The starting design is a nanobody that lies across a mostly helical surface of an Hpt domain-containing protein from Vibrionaceae.

Starting binder: QVQLVESGGGPVEAGGSLRLSCAASGRISSSLILAWFRQAPGKEREFLSVLFWSDGTTSIADSVKGRFTMSRDPAKITVYLQMNGLKPEDTAVYYCAAIRNPLGAITSGRPLDFDWGQGTQVTVSS

Target: MYVIDEHLFTKATGVTYQSPQGLLFRQIAVRSLQKIEQDIPHSQELTKQLAHKVKGIALSCGMSDIARICSKVESYDRVINAKIAKNILSNKVKVMIQLCES

Computed backbone of the complex, before any changes:
């Protein structure tokens, strides 16, 4: 369902997906995503801030479909649905980690 | 800017061990990321390992997993590369690198900015 577009990865980062610097980029991305995942259970305001960061990482890693989903979470303005937004963001972060590790 | 000085390289027989050191100084932040790379003659620079200074976690490239480990001395701003079971194929210049603004690069899709050390030569004889 979700894949990394290696062409977009190269265009965004200036390095190829399998290059030494591309591998390091992905390791830094994975660590950042893991820390974000730990922070998601908190308030709705924090979740929007985290969605913005996850969107940036998704764009950098060539994951444009996930970035679009994160944009919707970032702009979501319904406080009573914070649990749904948190669950969406958490699920996409897990997918992104798996994609960067493959 | 971060200044990096590698040491500990030299000649070693196949099967032997070496420990490389990289001392960092200058504009150090809590978000410091340090990495080891190597470059054999005529080849591209190869990523070996990364250490995240904030909590000391590391990641090791598959090609050297099981033989190389990365560590730090928290009392000094120093990281190490422990190299065991050395092979002639490990002959290279080993570089320490510091990554400037890693979060900015990751979130904006820009190349990582590196501060590089001068390198230390490792020569593994058969």
């Amino acid at each position: 369902m979700y894949v990394i577009d290696e062409h977009l990865f190269t265009k965004a980062t200036g390095v190829t997906y399998q290059s030494p610097q591309g591998l390091l980029f992905r390791q830094i991305a994975v660590r950042s995503l893991q820390k974000i995942e730990q922070d998601i259970p908190h308030s709705q305001e924090l979740t929007k801030q985290l969605a913005h960061k996850v969107k940036g990482i998704a764009l950098s890693c060539g994951m444009s479909d996930i970035a679009r989903i994160c944009s919707k979470v970032e702009s979501y303005d319904r406080v009573i649905n914070a649990k749904i937004a948190k669950n969406i963001l958490s699920n996409k972060v897990k997918v992104m980690i798996q994609l960067c590790e493959s | 800017q971060v200044q990096l000085v590698e040491s500990g390289g030299g000649p070693v027989e196949a099967g032997g061990s070496l420990r490389l050191s990289c001392a960092a100084s200058g504009r150090i932040s809590s978000s410091l990321i340090l990495a080891w790379f190597r470059q054999a003659p005529g080849k591209e620079r190869e990523f070996l390992s990364v250490l995240f200074w904030s909590d000391g976690t590391t990641s090791i490239a598959d090609s050297v997993k099981g033989r190389f480990t990365m560590s730090r001395d928290p009392a000094k701003i120093t990281v190490y590369l422990q190299m065991n079971g050395l092979k002639p194929e490990d002959t290279a210049v080993y570089y320490c690198a510091a990554i400037r603004n890693p979060l900015g690069a990751i979130t904006s899709g820009r190349p990582l900015d590196f501060d590089w050390g001068q390198g230390t030569q490792v020569t593994v004889s058969s």

The binder's framework covers target Pro20 and Leu24, CDR2 meets Gln27 and Arg31, and CDR3 reaches Phe25, Ile28 and Ser60. Numbering is sequential along each chain. All structures and binding outcomes here are computed estimates, and none has been measured.

## Design 1

We put histidine in place of binder Ser59, phenylalanine in place of Leu103 and valine in place of Ile106. On the target, the serine hydrogen-bonds to Gln27, the leucine grazes Ser32, and the isoleucine contacts Phe25, Ile28, Ile57 and Ser60. Does the binder become less sticky?

No, it is predicted to be stickier, and all three substitutions carry forward. His59 adds packing against target Gln27, Phe103 covers Ile28 and Arg31, and Val106 adds Ala29. Fuller packing may explain the shared gain.

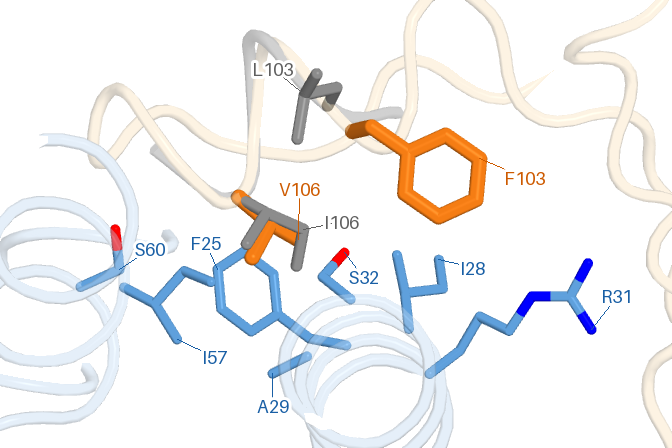
Valine at 106 and phenylalanine at 103 (old side chains gray, new orange) near target Phe25, Ile28 and Arg31 (blue). Each close-up shows one of several predicted models, with close polar atoms joined by dashes; some don't hold up in repeat predictions, and the text doesn't count them.

## Design 2

Binder Ile33 touches target Ile28, while Leu112 rests on target Leu24, Phe25 and Ile28. Could threonine in place of Ile33 and valine in place of Leu112 cost some grip?

Yes, the predicted grip loosens. Thr33 keeps its contact, but Val112 reaches only Phe25, perhaps too short to span this hydrophobic patch.

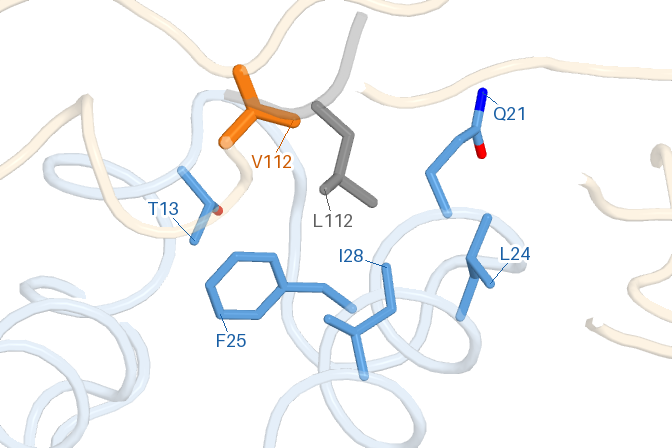
Valine at 112, with target Leu24, Phe25 and Ile28.

## Design 3

Take isoleucine in place of Thr57, alanine in place of Ser108 and tryptophan in place of Phe114. The originals respectively hydrogen-bond to target Arg31, brush Ser60, and cover Gln21 and Leu24. Is this tighter or looser than the best design so far?

Looser, by prediction. Trp114 keeps both partners, Ala108 has none, and Ile57 merely leans on Arg31. Binder Ile99, Phe103 and Val106 lose contacts, suggesting disturbed packing.

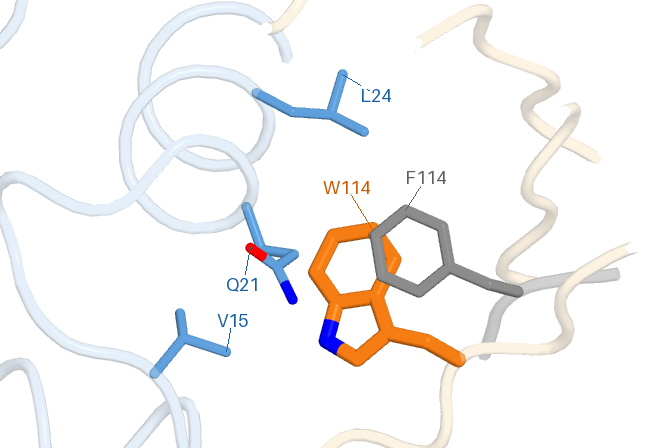
Tryptophan at 114, with target Gln21 and Leu24.

## Design 4

Binder Phe103 lies against target Ile28 and Arg31, and Leu112 against the hydrophobic patch. Would tyrosine in place of Phe103 and asparagine in place of Leu112 improve our binder?

No, a setback is predicted. Tyr103 moves to target Ser60, and Asn112 loses the patch, which probably suits a polar amide poorly.

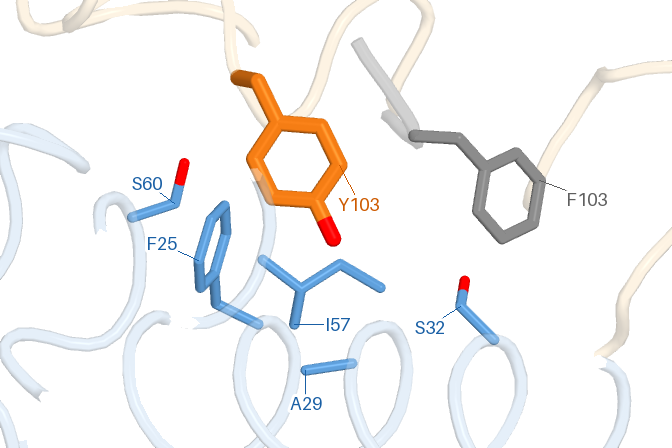
Tyrosine at 103 near target Ser60, with the old binder overlaid on the new pose.

## Design 5

Consider isoleucine in place of Phe52, serine in place of Asp55 and serine in place of His59. The phenylalanine covers target Ile28 and Arg31, the aspartate forms a salt bridge with Arg31, and the histidine bonds to Gln27. Would we regret ordering this?

Probably, as computed binding worsens. Ser59 still touches Gln27, but Ile52 loses Ile28, and Arg31 loses its salt bridge and hydrogen bonds, a likely cost.

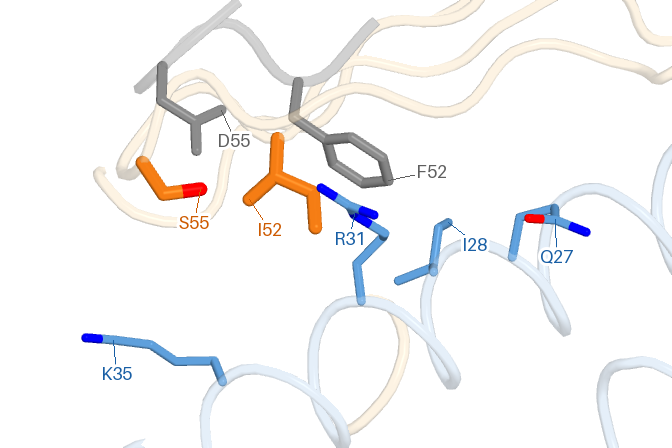
Isoleucine at 52 and serine at 55, with target Ile28 and Arg31.

## Design 6

Binder Phe52 and Phe103 share target Ile28 and Arg31, while Ile99 meets target Leu24. With tyrosine in place of Phe52, valine in place of Ile99 and leucine in place of Phe103, is the binder less sticky?

No, it is modelled as about equally sticky, and is not kept. Val99 and Leu103 only skim the target, but Tyr52 gains hydrogen bonds to Gln27, which may compensate.

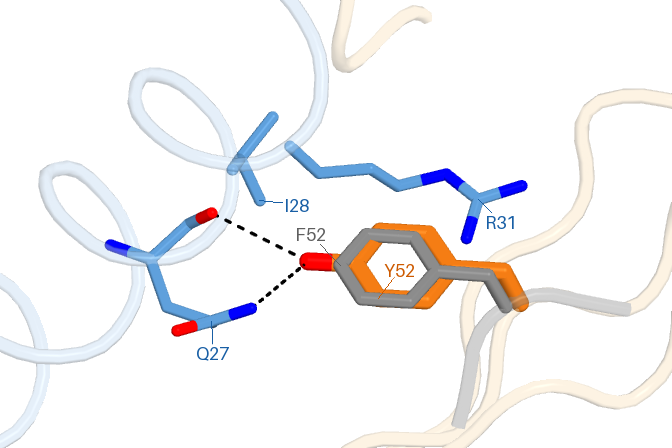
Tyrosine at 52, with target Gln27 and Arg31.

## Design 7

Binder Gly109 bonds through its backbone to target Ser60, and Phe114 covers target Gln21 and Leu24. Could lysine in place of Gly109 and histidine in place of Phe114 weaken the grip?

No, the expected grip stays much as before, and we keep Design 1. Lys109 loses the bond and His114 makes only glancing contact, so neither original interaction seems essential.

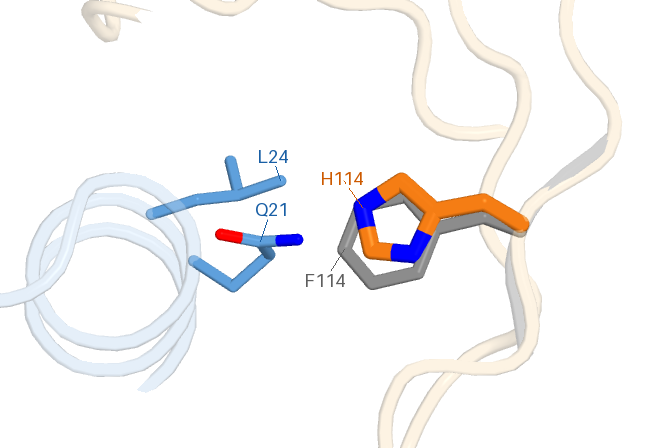
Histidine at 114, with target Gln21 and Leu24.

## Design 8

Binder Val106 nestles among target Phe25, Ile28, Ala29 and Ile57, and Leu112 covers the adjoining patch. Is binding tighter or looser with leucine in place of Val106 and tyrosine in place of Leu112?

Looser, in the prediction. Leu106 moves to target Leu59, while Tyr112 meets Thr13 and Phe25 but loses Leu24 and Ile28. The larger side chains may not fit the original sites.

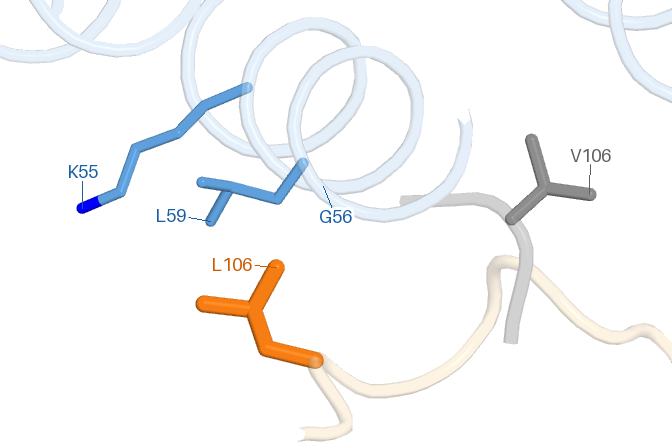
Leucine at 106 near target Leu59, with the old binder overlaid on the new pose.

## Design 9

Binder Ser54 and His59 hydrogen-bond to target Arg31 and Gln27 respectively. Would tryptophan in place of Ser54 and serine in place of His59 be an improvement?

No, it is a computed setback. Ser59 keeps its bond and Trp54 lies against target Arg31 and Lys35, but the binder shifts and loses framework contacts, possibly to accommodate the bulky ring.

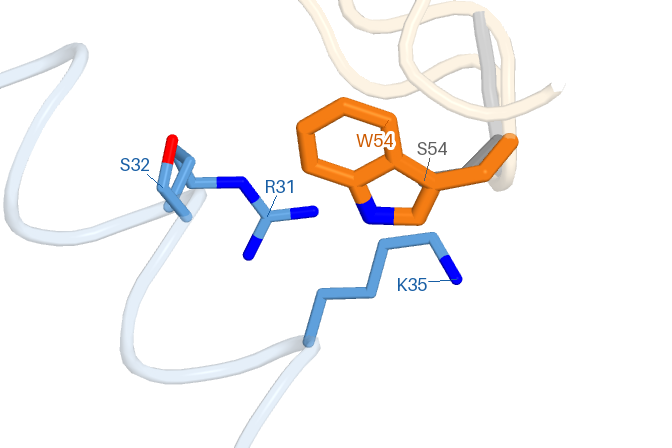
Tryptophan at 54 near target Arg31 and Lys35, with the old binder overlaid on the new pose.

## Design 10

Now take serine in place of His59, serine in place of Thr107 and phenylalanine in place of Pro111. The originals touch target Gln27, Ile57 and Thr13 respectively. Is this an order we would regret?

Not really: predicted binding is about unchanged, and Design 1 stays. Ser59 still bonds to Gln27, Ser107 loses contact, and Phe111 adds target Gly14, perhaps balancing the loss.

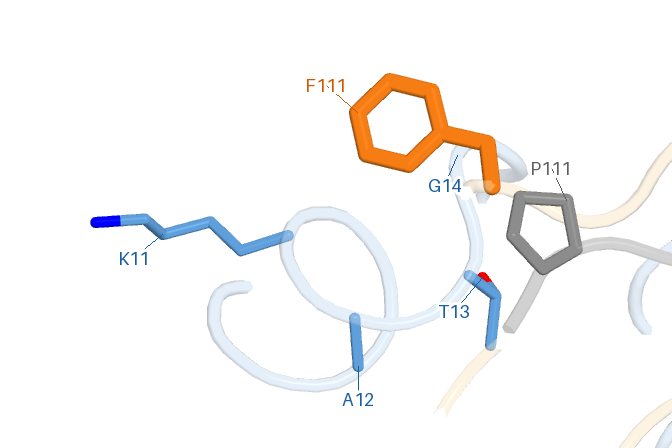
Phenylalanine at 111, with target Thr13 and Gly14.

## Design 11

Binder Phe52 and Phe103 sit on target Ile28 and Arg31, and Thr107 on target Ile57. Do leucine in place of Phe52, tryptophan in place of Phe103 and glutamine in place of Thr107 make the binder less sticky?

Yes, far less by prediction. No reliable arrangement of the complex emerges, so contacts cannot explain the loss.

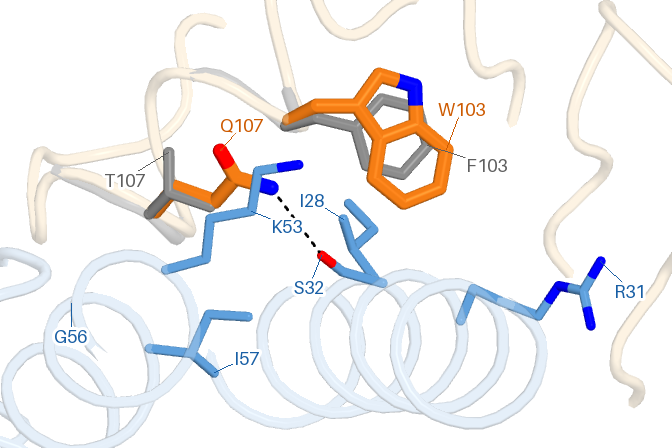
Tryptophan at 103 and glutamine at 107, with target Ile28, Arg31 and Ile57.

## Design 12

Try isoleucine in place of Val106, isoleucine in place of Arg110 and tryptophan in place of Phe114. The valine fills the site around target Ala29, the arginine grazes Ala12 and Phe25, and the phenylalanine covers Gln21 and Leu24. Could this cost grip?

Yes, the modelled grip loosens. The binder shifts, leaving Ile106 against target Ala12 and Ser60 and Ile110 without a partner, while Trp114 keeps its contacts. Isoleucine occupies the hydrophobic site in the starting design, so its size alone is an unlikely explanation.

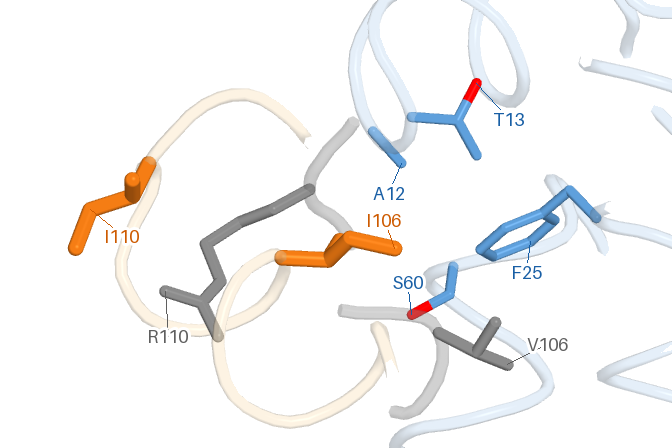
Isoleucines at 106 and 110, with target Ala12 and Ser60 and the old binder overlaid on the new pose.

## Design 13

Binder Thr57 hydrogen-bonds to target Arg31, and Phe114 touches target Gln21 and Leu24. With asparagine in place of Thr57 and leucine in place of Phe114, is binding tighter or looser?

Tighter, as computed, and this becomes the best design so far. Asn57 only brushes Arg31 and Leu114 keeps just Gln21. The benefit may lie elsewhere, as binder Ala35, Phe47 and Asp55 gain target Leu24, Gln27 and Lys35 respectively, though each contact also appears in designs that fare worse.

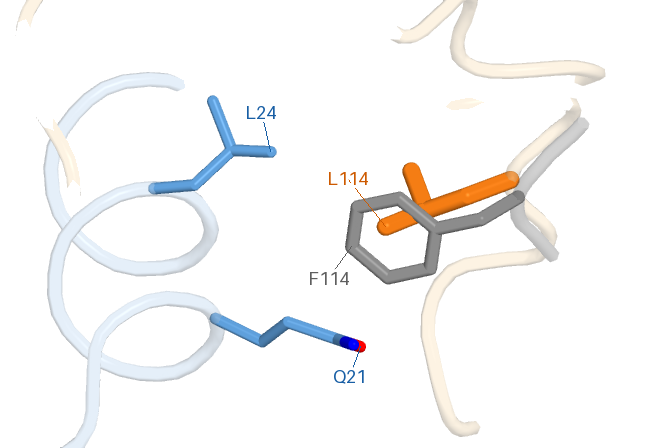
Leucine at 114, with target Gln21 and Leu24.

## Design 14

Consider tryptophan in place of Phe52, aspartate in place of Gly109 and aspartate in place of Leu114. The phenylalanine meets target Ile28 and Arg31, the glycine Ser60, and the leucine Gln21. Would this swap improve our binder?

No, a large setback is predicted. Trp52 keeps its partners and adds Gln27, but Asp109 loses Ser60 and Asp114 loses Gln21. Unpaired charges near the interface may be costly.

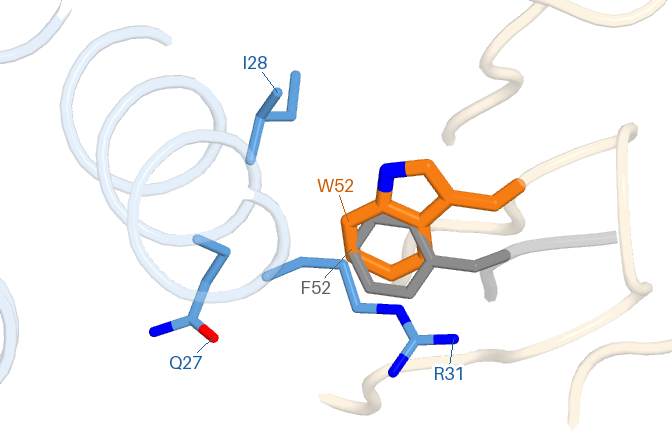
Tryptophan at 52, with target Gln27, Ile28 and Arg31.

## Design 15

Binder Asp55 pairs with target Arg31 and Lys35, while Ile99 and Leu112 cover the patch around target Leu24. Would we regret serine in place of Asp55, threonine in place of Ile99 and glutamate in place of Leu112?

Probably, since predicted binding is far worse. The binder cannot be placed with confidence, so we can only suspect the removal of salt bridges and a charge facing hydrophobic surface.

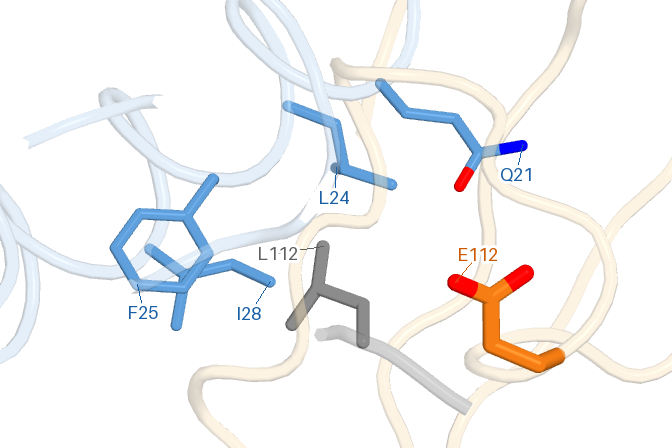
Glutamate at 112, overlaid on the earlier design's pose, with target Leu24, Phe25 and Ile28.

## Design 16

Binder Leu32 makes no lasting contact, while Phe52 covers target Ile28 and Arg31. With isoleucine in place of Leu32 and threonine in place of Phe52, does stickiness fall?

Yes, predicted stickiness falls steeply. Ile32 remains uninvolved, Thr52 scarcely reaches Arg31, and binder Asp55 loses target Lys35. The missing aromatic ring is the likelier cause.

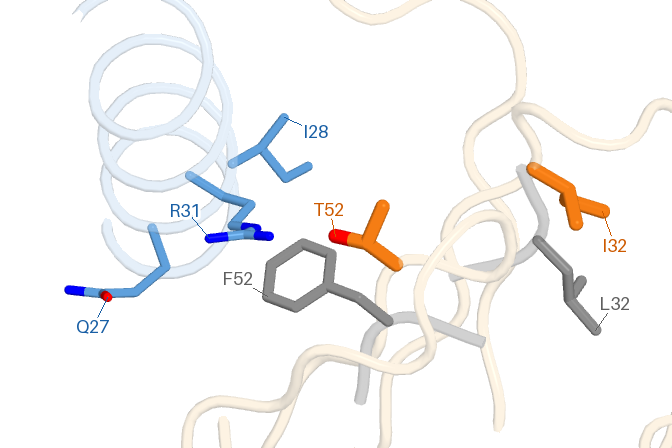
Threonine at 52 and isoleucine at 32, with target Ile28 and Arg31.

## What the target wants

Design 13 is the best overall, carrying Asn57, His59, Phe103, Val106 and Leu114. It is predicted to bind far better than the start, with moderate confidence in the modelled interface.

Final binder: QVQLVESGGGPVEAGGSLRLSCAASGRISSSLILAWFRQAPGKEREFLSVLFWSDGNTHIADSVKGRFTMSRDPAKITVYLQMNGLKPEDTAVYYCAAIRNPFGAVTSGRPLDLDWGQGTQVTVSS

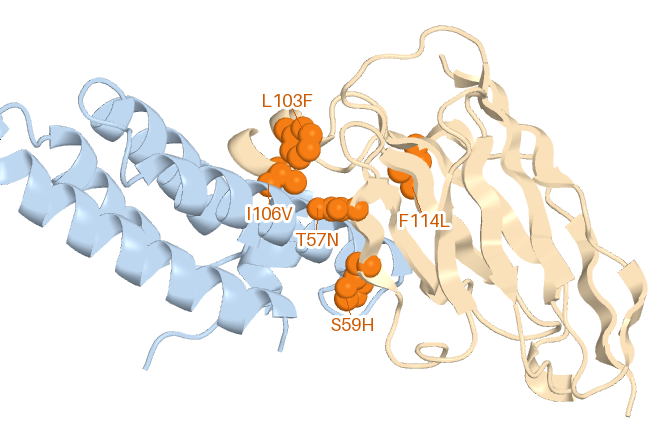
The final complex, with the target pale blue, the binder pale orange and side chains that differ from the start as orange spheres.

The predictions favor hydrophobic cover for target Leu24, Phe25 and Ile28, supplied by binder Phe37, Phe47, a compact Val106 and Leu112. Around target Arg31, they favor Phe52 and Phe103, a small hydrogen-bonding Ser54, and Asp55, whose charge also reaches Lys35. Binder positions 59 and 111 appear more forgiving.

They disfavor designs that remove the ring at binder position 52 or the charge at 55, put bulk at 54, replace Leu112 with something shorter, larger or polar, or bring aspartates to 109 and 114. Because every substitution comes with others, each of these preferences remains an inference.